Client: My target is N-acetylornithine carbamoyltransferase from Bacteroidota: MVSLESATLHPLQSLTDVITISEALKTSPIQKPKPKIVLTWAPHVKPLPQCVANSFSQWMTAWNKADFVITHPEDYELSEAFTKGTTITHNQNEALKDADFVYVKNWSTFKDYGKIYESNPEWMLTNKKLTLTNNAKVMHCLPVRRNVELSDEILDGPHSIITQEAGNRVWAAQAVISEILKNNG

My starting minibinder is: MNIEEIKIEFNETLLDMLRDGVDPYEVYDRAREFLREVISKLNDEEREELYAVFGFEAIAALL

Modelled complex:
Amino acid sequence: MVSLESATLHPLQSLTDVITISEALKTSPIQKPKPKIVLTWAPHVKPLPQCVANSFSQWMTAWNKADFVITHPEDYELSEAFTKGTTITHNQNEALKDADFVYVKNWSTFKDYGKIYESNPEWMLTNKKLTLTNNAKVMHCLPVRRNVELSDEILDGPHSIITQEAGNRVWAAQAVISEILKNNG
Amino acid sequence: MNIEEIKIEFNETLLDMLRDGVDPYEVYDRAREFLREVISKLNDEEREELYAVFGFEAIAALL
Repeated sequence: MVSLESATLHPLQSLTDVITISEALKTSPIQKPKPKIVLTWAPHVKPLPQCVANSFSQWMTAWNKADFVITHPEDYELSEAFTKGTTITHNQNEALKDADFVYVKNWSTFKDYGKIYESNPEWMLTNKKLTLTNNAKVMHCLPVRRNVELSDEILDGPHSIITQEAGNRVWAAQAVISEILKNNG
Repeated sequence: MNIEEIKIEFNETLLDMLRDGVDPYEVYDRAREFLREVISKLNDEEREELYAVFGFEAIAALL
């Protein structure tokens, strides 16, 4: 693993996610001046780097087009460098209330460093929890662990825009790679 | 040329555009221009490092 995912930024993913949210808002407009976007910690079978969560948080704040909320268990704080000024709560249900988008991601803390995995299985996103939202669209940068991070019903259901999100990431990479190939001629 | 520094500059340039209210599709176009300009100056080994740092290899594997 290169240093890209150890605690640093992931700007291509974050740019893709901003594009994806923008597209979803055009096709399914909301009745609010700003969407509510929630980044929720999710359980996983192993601890993962913070870079996606940090980058998403930084980009949501810079974009400033959303009511952005972060929710995670106690002791799972992200770096203040990326989350300063953002609403943070340890109450996932409170965070999910009236959400228009839910971004699902696992990340690690120092206590996970001992290679003891904390499951926190009650944090898995489910259809029941989505009833608290404003018919939210669900996002995840992939790969995803089914029935660990979020339920099969969500992933395969109408709330998920994960396939569209993944397609936008592939399209962005193809555009850059195609340009490189033209110029190498 | 330090690829991690390029990623930081890329990130900061695009975030400044977002803070200024620039439409996300224009930000995306600037991102493509930035990467094209940088890649044109890199040798093959540097390009492979850039692909790894930006995560292009993971996306290429999905294709």

How does it sit?

Consultant: Every structure and binding outcome here is a computed prediction, not a measurement. The binder's first helix lies along target Pro11, Trp59 and Ala62. Its second runs from target Val18 to Glu179, and its tail reaches target Leu12 and Val176.

Client: Binder Glu57, in the tail, has no lasting target contact. Would p.Glu57Pro make this a poorer binder?

Consultant: No, a better one by prediction. Proline rests against target Ala173 and may steady the loop. This variant becomes the parent sequence.

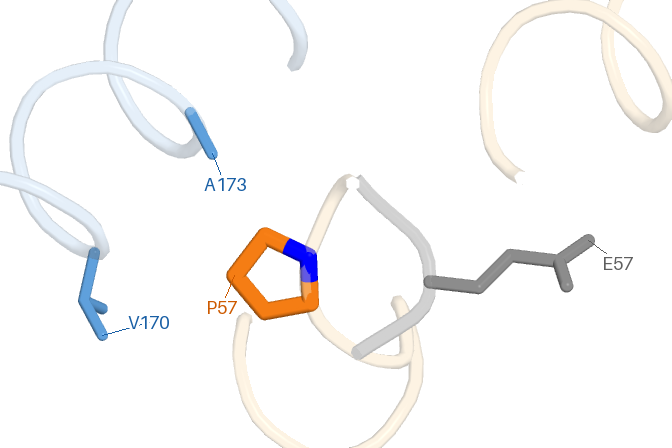
The p.Glu57Pro swap beside target Val170 and Ala173, with the old side chain gray, the new orange and target residues blue. Throughout, dashed lines are the polar contacts of just the one model drawn; the description keeps to bonds found in a majority of the models.

Client: Binder Lys7 hydrogen-bonds to target Leu9's backbone, binder Leu15 and Leu18 cover target Trp59, and binder Leu62 grazes target Ala173. What happens to binding with p.Lys7Arg/p.Leu15Met/p.Leu18Arg/p.Leu62Gln?

Consultant: It likely drops sharply, and no reliable binding arrangement emerges. Arginine's charge may suit that greasy patch poorly, but no swap is isolated.

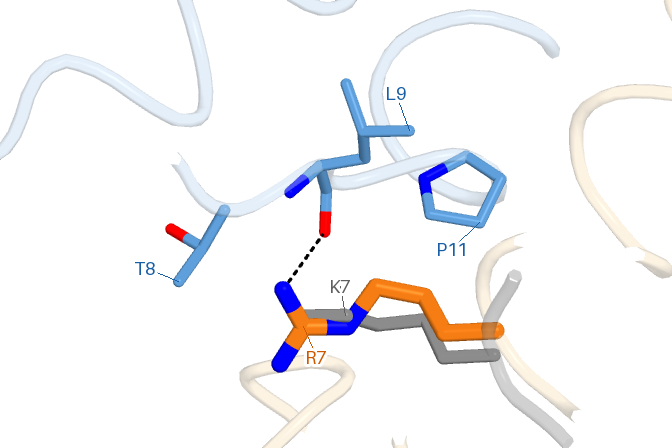
The p.Lys7Arg swap near target Thr8, Leu9 and Pro11.

Client: Binder Glu12 and Arg47 only skim the target, Arg19 meets target Ala62, and binder Phe56 sits against target Leu12, Ala173 and Val176. What does p.Glu12Met/p.Arg19His/p.Arg47Ile/p.Phe56Tyr do?

Consultant: It greatly weakens predicted binding. Histidine adds a backbone hydrogen bond with target Ala62, but tyrosine keeps only target Leu12. Its hydroxyl may fit that nonpolar site badly, though the other swaps could contribute.

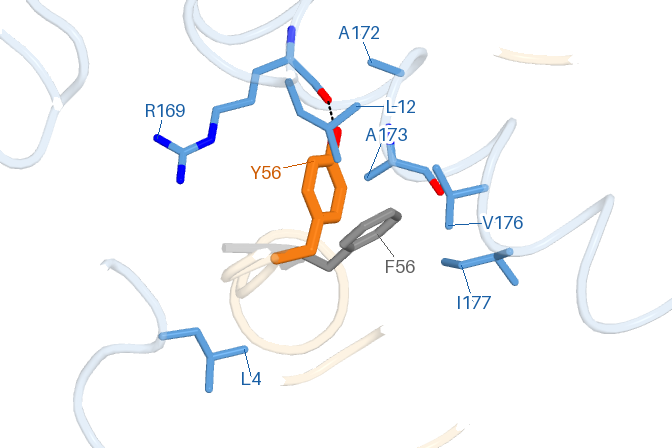
The p.Phe56Tyr swap among target Leu12, Ala173 and Val176.

Client: Binder Leu15, Leu18 and Arg19 gather around target Ala62, while binder Leu62 is peripheral. Would p.Leu15Ile/p.Leu18Phe/p.Arg19Asn/p.Leu62Glu bind any differently from the parent sequence?

Consultant: Yes, far more weakly in the prediction. The binder shifts, isoleucine loses target Gln58, and phenylalanine trades target Ala62 for Leu15 and Val18. Side-chain shape may matter here as much as greasiness.

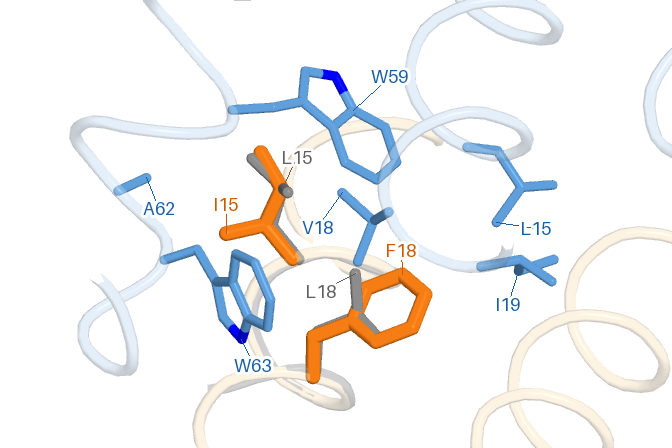
The p.Leu18Phe/p.Leu15Ile swaps near target Trp59, Ala62 and Trp63, with the old binder overlaid on the new pose.

Client: Binder Phe54 just brushes target His10, Leu12 and Arg169. Is binding lost with p.Phe54Asn?

Consultant: Yes, predicted binding declines. Asparagine holds no contact, the binder moves, and binder Gly55 loses its backbone hydrogen bond to target Arg169. The ring may help position the tail.

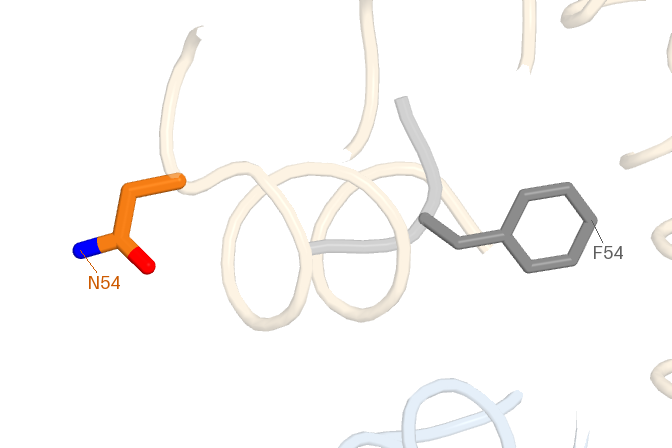
The p.Phe54Asn swap, with the old binder overlaid on the new pose and no target residue close enough to draw.

Client: Binder Asn11 hydrogen-bonds to target Gln58 and Trp59. Binder Leu15 and Arg19 touch target Ala62, and binder Arg47 skims target Asn184. Would p.Asn11Thr/p.Leu15Met/p.Arg19Val/p.Arg47Ser make a poorer binder?

Consultant: Yes, a much poorer one is predicted. The binder shifts, threonine lacks asparagine's hydrogen bonds, and binder Lys7 loses its own. Losing those polar anchors is a plausible cause, though not an isolated one.

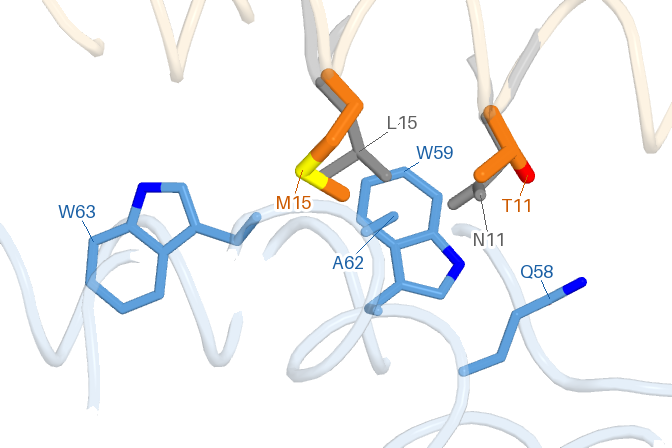
The p.Leu15Met/p.Asn11Thr swaps near target Gln58, Trp59 and Ala62, with the old binder overlaid on the new pose.

Client: Binder Pro24, on the second helix, nestles against target Val18 and Trp63. What happens with p.Pro24Leu?

Consultant: Binding likely stays put. Leucine keeps the same partners, so another modest nonpolar side chain seems to serve. The parent sequence keeps proline.

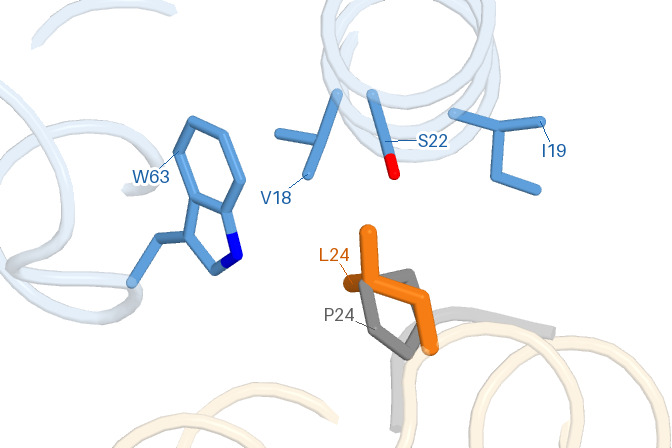
The p.Pro24Leu swap beside target Val18 and Trp63.

Client: Binder Leu14 leans on target Trp59. What does p.Leu14Met do?

Consultant: Nothing notable; predicted binding holds steady. Methionine covers the same ring, apparently an even trade, and is not carried forward.

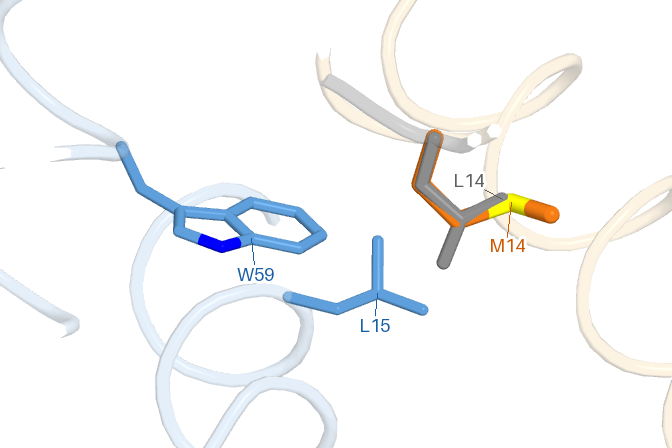
The p.Leu14Met swap beside target Leu15 and Trp59.

Client: Binder Leu18 covers target Trp59 and Trp63, binder Phe56 spans target Leu12 and Val176, and binder Val27 and Leu62 touch only lightly. Would p.Leu18Ile/p.Val27Leu/p.Phe56Val/p.Leu62Ser bind any differently?

Consultant: Yes, it is expected to bind more weakly. The new Ile18 and Leu27 gain contacts, but valine loses target Leu12 and Ala173 while reaching Ile177, and serine touches nothing consistently. A less filled site under the tail may outweigh the gains.

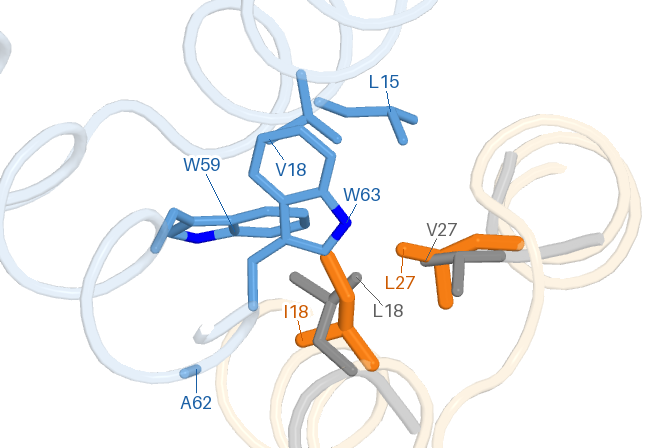
The p.Leu18Ile/p.Val27Leu swaps near target Leu15, Val18 and Trp59.

Client: Back at binder Pro24, against target Val18 and Trp63, is binding lost with p.Pro24Phe?

Consultant: Yes, predicted binding declines steeply. Phenylalanine keeps both partners and adds target Ser22, so the contacts don't explain it. Since leucine is tolerated, the rigid ring may be too bulky.

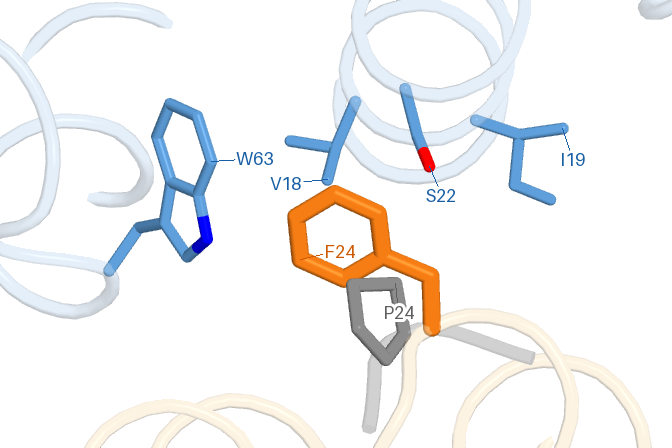
The p.Pro24Phe swap near target Val18, Ser22 and Trp63.

Client: Binder Glu12 grazes target Gln58, while binder Pro24, Leu35 and Pro57 meet target Val18, Val176 and Ala173, respectively. Would p.Glu12Asp/p.Pro24Tyr/p.Leu35Ile/p.Pro57Asn make a poorer binder?

Consultant: Yes, far poorer by prediction. Tyrosine leaves target Val18 and Trp63 for Ile19, Ser22 and a hydrogen bond to Lys26, while asparagine loses target Ala173. Both the bulky ring and the missing proline are plausible causes.

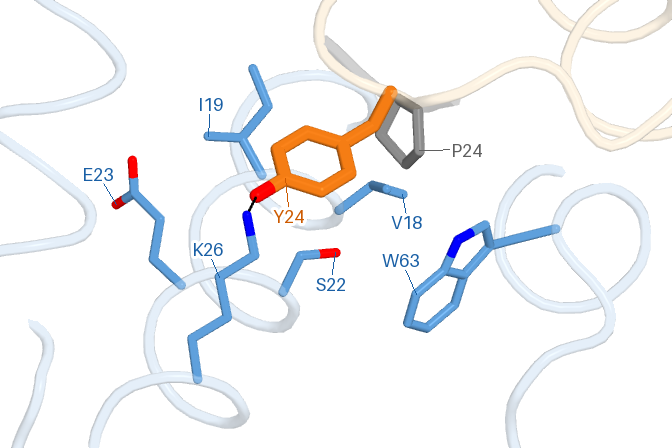
The p.Pro24Tyr swap near target Ile19, Ser22 and Lys26.

Client: Binder Tyr28 touches target Leu15, Trp171 and Ala172. Binder Glu12, Arg36 and Tyr51 lie by target Gln58, Glu179 and Ile177, respectively. What happens with p.Glu12Gln/p.Tyr28Lys/p.Arg36Phe/p.Tyr51Leu?

Consultant: Binding likely stays about level, so the parent sequence stands. Lysine lies against target Ile19 and Trp171, phenylalanine finds Ala175, and leucine finds Val176. These positions seem adaptable, though gains and losses could be cancelling.

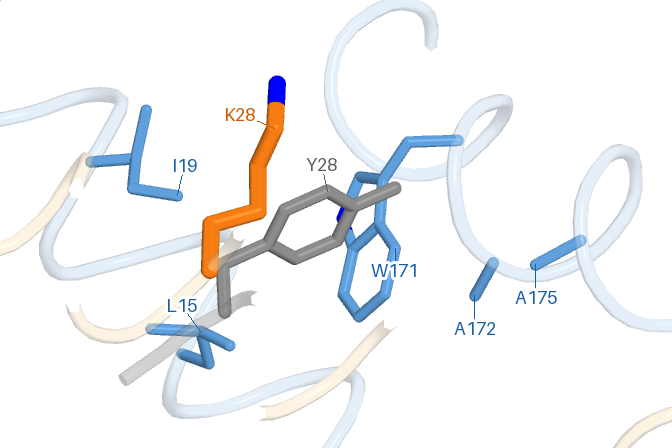
The p.Tyr28Lys swap near target Ile19 and Trp171.

Client: Binder Pro24 meets target Val18 and Trp63, binder Tyr28 meets target Trp171, and binder Ile39 meets target Ile180. Binder Ala58 has no regular partner. What does p.Pro24Ile/p.Tyr28Arg/p.Ile39Leu/p.Ala58Leu do?

Consultant: It strengthens predicted binding, giving a new parent sequence. Isoleucine fits against target Leu15, Val18 and Ile19, and arginine against Ile19 and Trp171. Binder Leu39 reaches target Val176 and Glu179, while binder Leu58 stays unengaged. The second helix may fit better, with arginine's long chain suiting the tryptophan ring, but no swap earns individual credit.

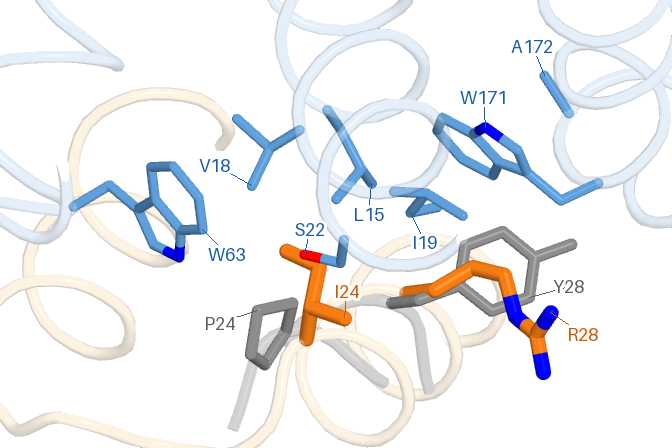
The p.Tyr28Arg/p.Pro24Ile swaps near target Val18, Ile19 and Trp171.

Client: Binder Leu14 still leans on target Trp59. Would p.Leu14Met bind any differently from this parent sequence?

Consultant: No, essentially no differently in the prediction. Methionine again keeps that contact, suggesting either side chain suffices. Leucine stays.

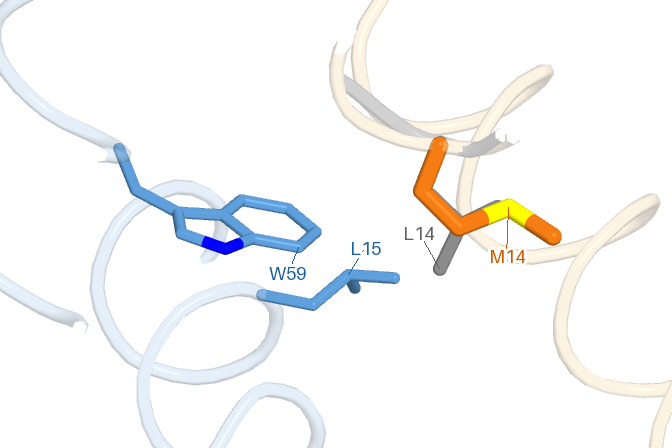
The p.Leu14Met swap next to target Leu15 and Trp59.

Client: Binder Gly55, where the tail begins, brushes target His10. Is binding lost with p.Gly55Leu?

Consultant: Yes, computed binding declines. Leucine reaches target Val176 and the tail gains other contacts, but binder Lys7, Tyr25 and Val27 lose some. Glycine may allow a backbone turn that leucine strains.

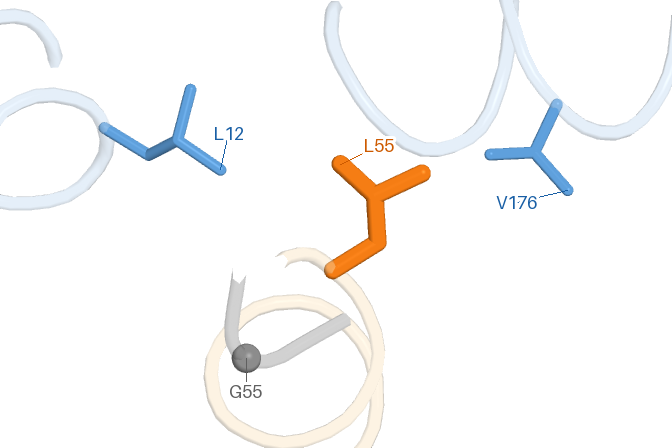
The p.Gly55Leu swap near target Leu12 and Val176, with the old binder overlaid on the new pose.

Client: Which design comes out best?

Consultant: The one carrying p.Pro24Ile/p.Tyr28Arg/p.Ile39Leu/p.Glu57Pro/p.Ala58Leu, predicted to bind better than the start, with a confidently modelled interface: MNIEEIKIEFNETLLDMLRDGVDIYEVRDRAREFLREVLSKLNDEEREELYAVFGFPLIAALL

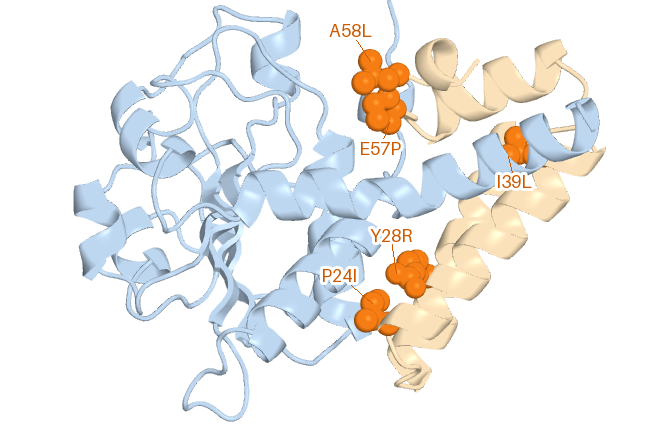
The whole final complex, with the target pale blue, the binder pale orange and side chains differing from the start as orange spheres.

Client: So what does this target want from a binder?

Consultant: The predictions favor broad nonpolar cover with polar anchors. On the first helix, keep binder Lys7 and Asn11 for hydrogen bonds to target Leu9, Gln58 and Trp59. Keep leucines at binder positions 15 and 18 over target Trp59 and Ala62, although these and the anchors change only in groups. Binder position 14 accepts leucine or methionine.

On the second helix, they favor a modest aliphatic side chain at binder position 24 against target Val18, a long one at 28 along target Trp171, and leucines at 35 and 39 along target Trp171 to Glu179. Around the tail, they favor binder Phe54, Gly55 and Pro57, each supported by a single swap, and, less certainly, Phe56 between target Leu12 and Val176.

They argue against aromatic rings at binder position 24, asparagine at 54, leucine at 55 and, more tentatively, charge at 18. Extra contacts alone do not ensure better predicted binding.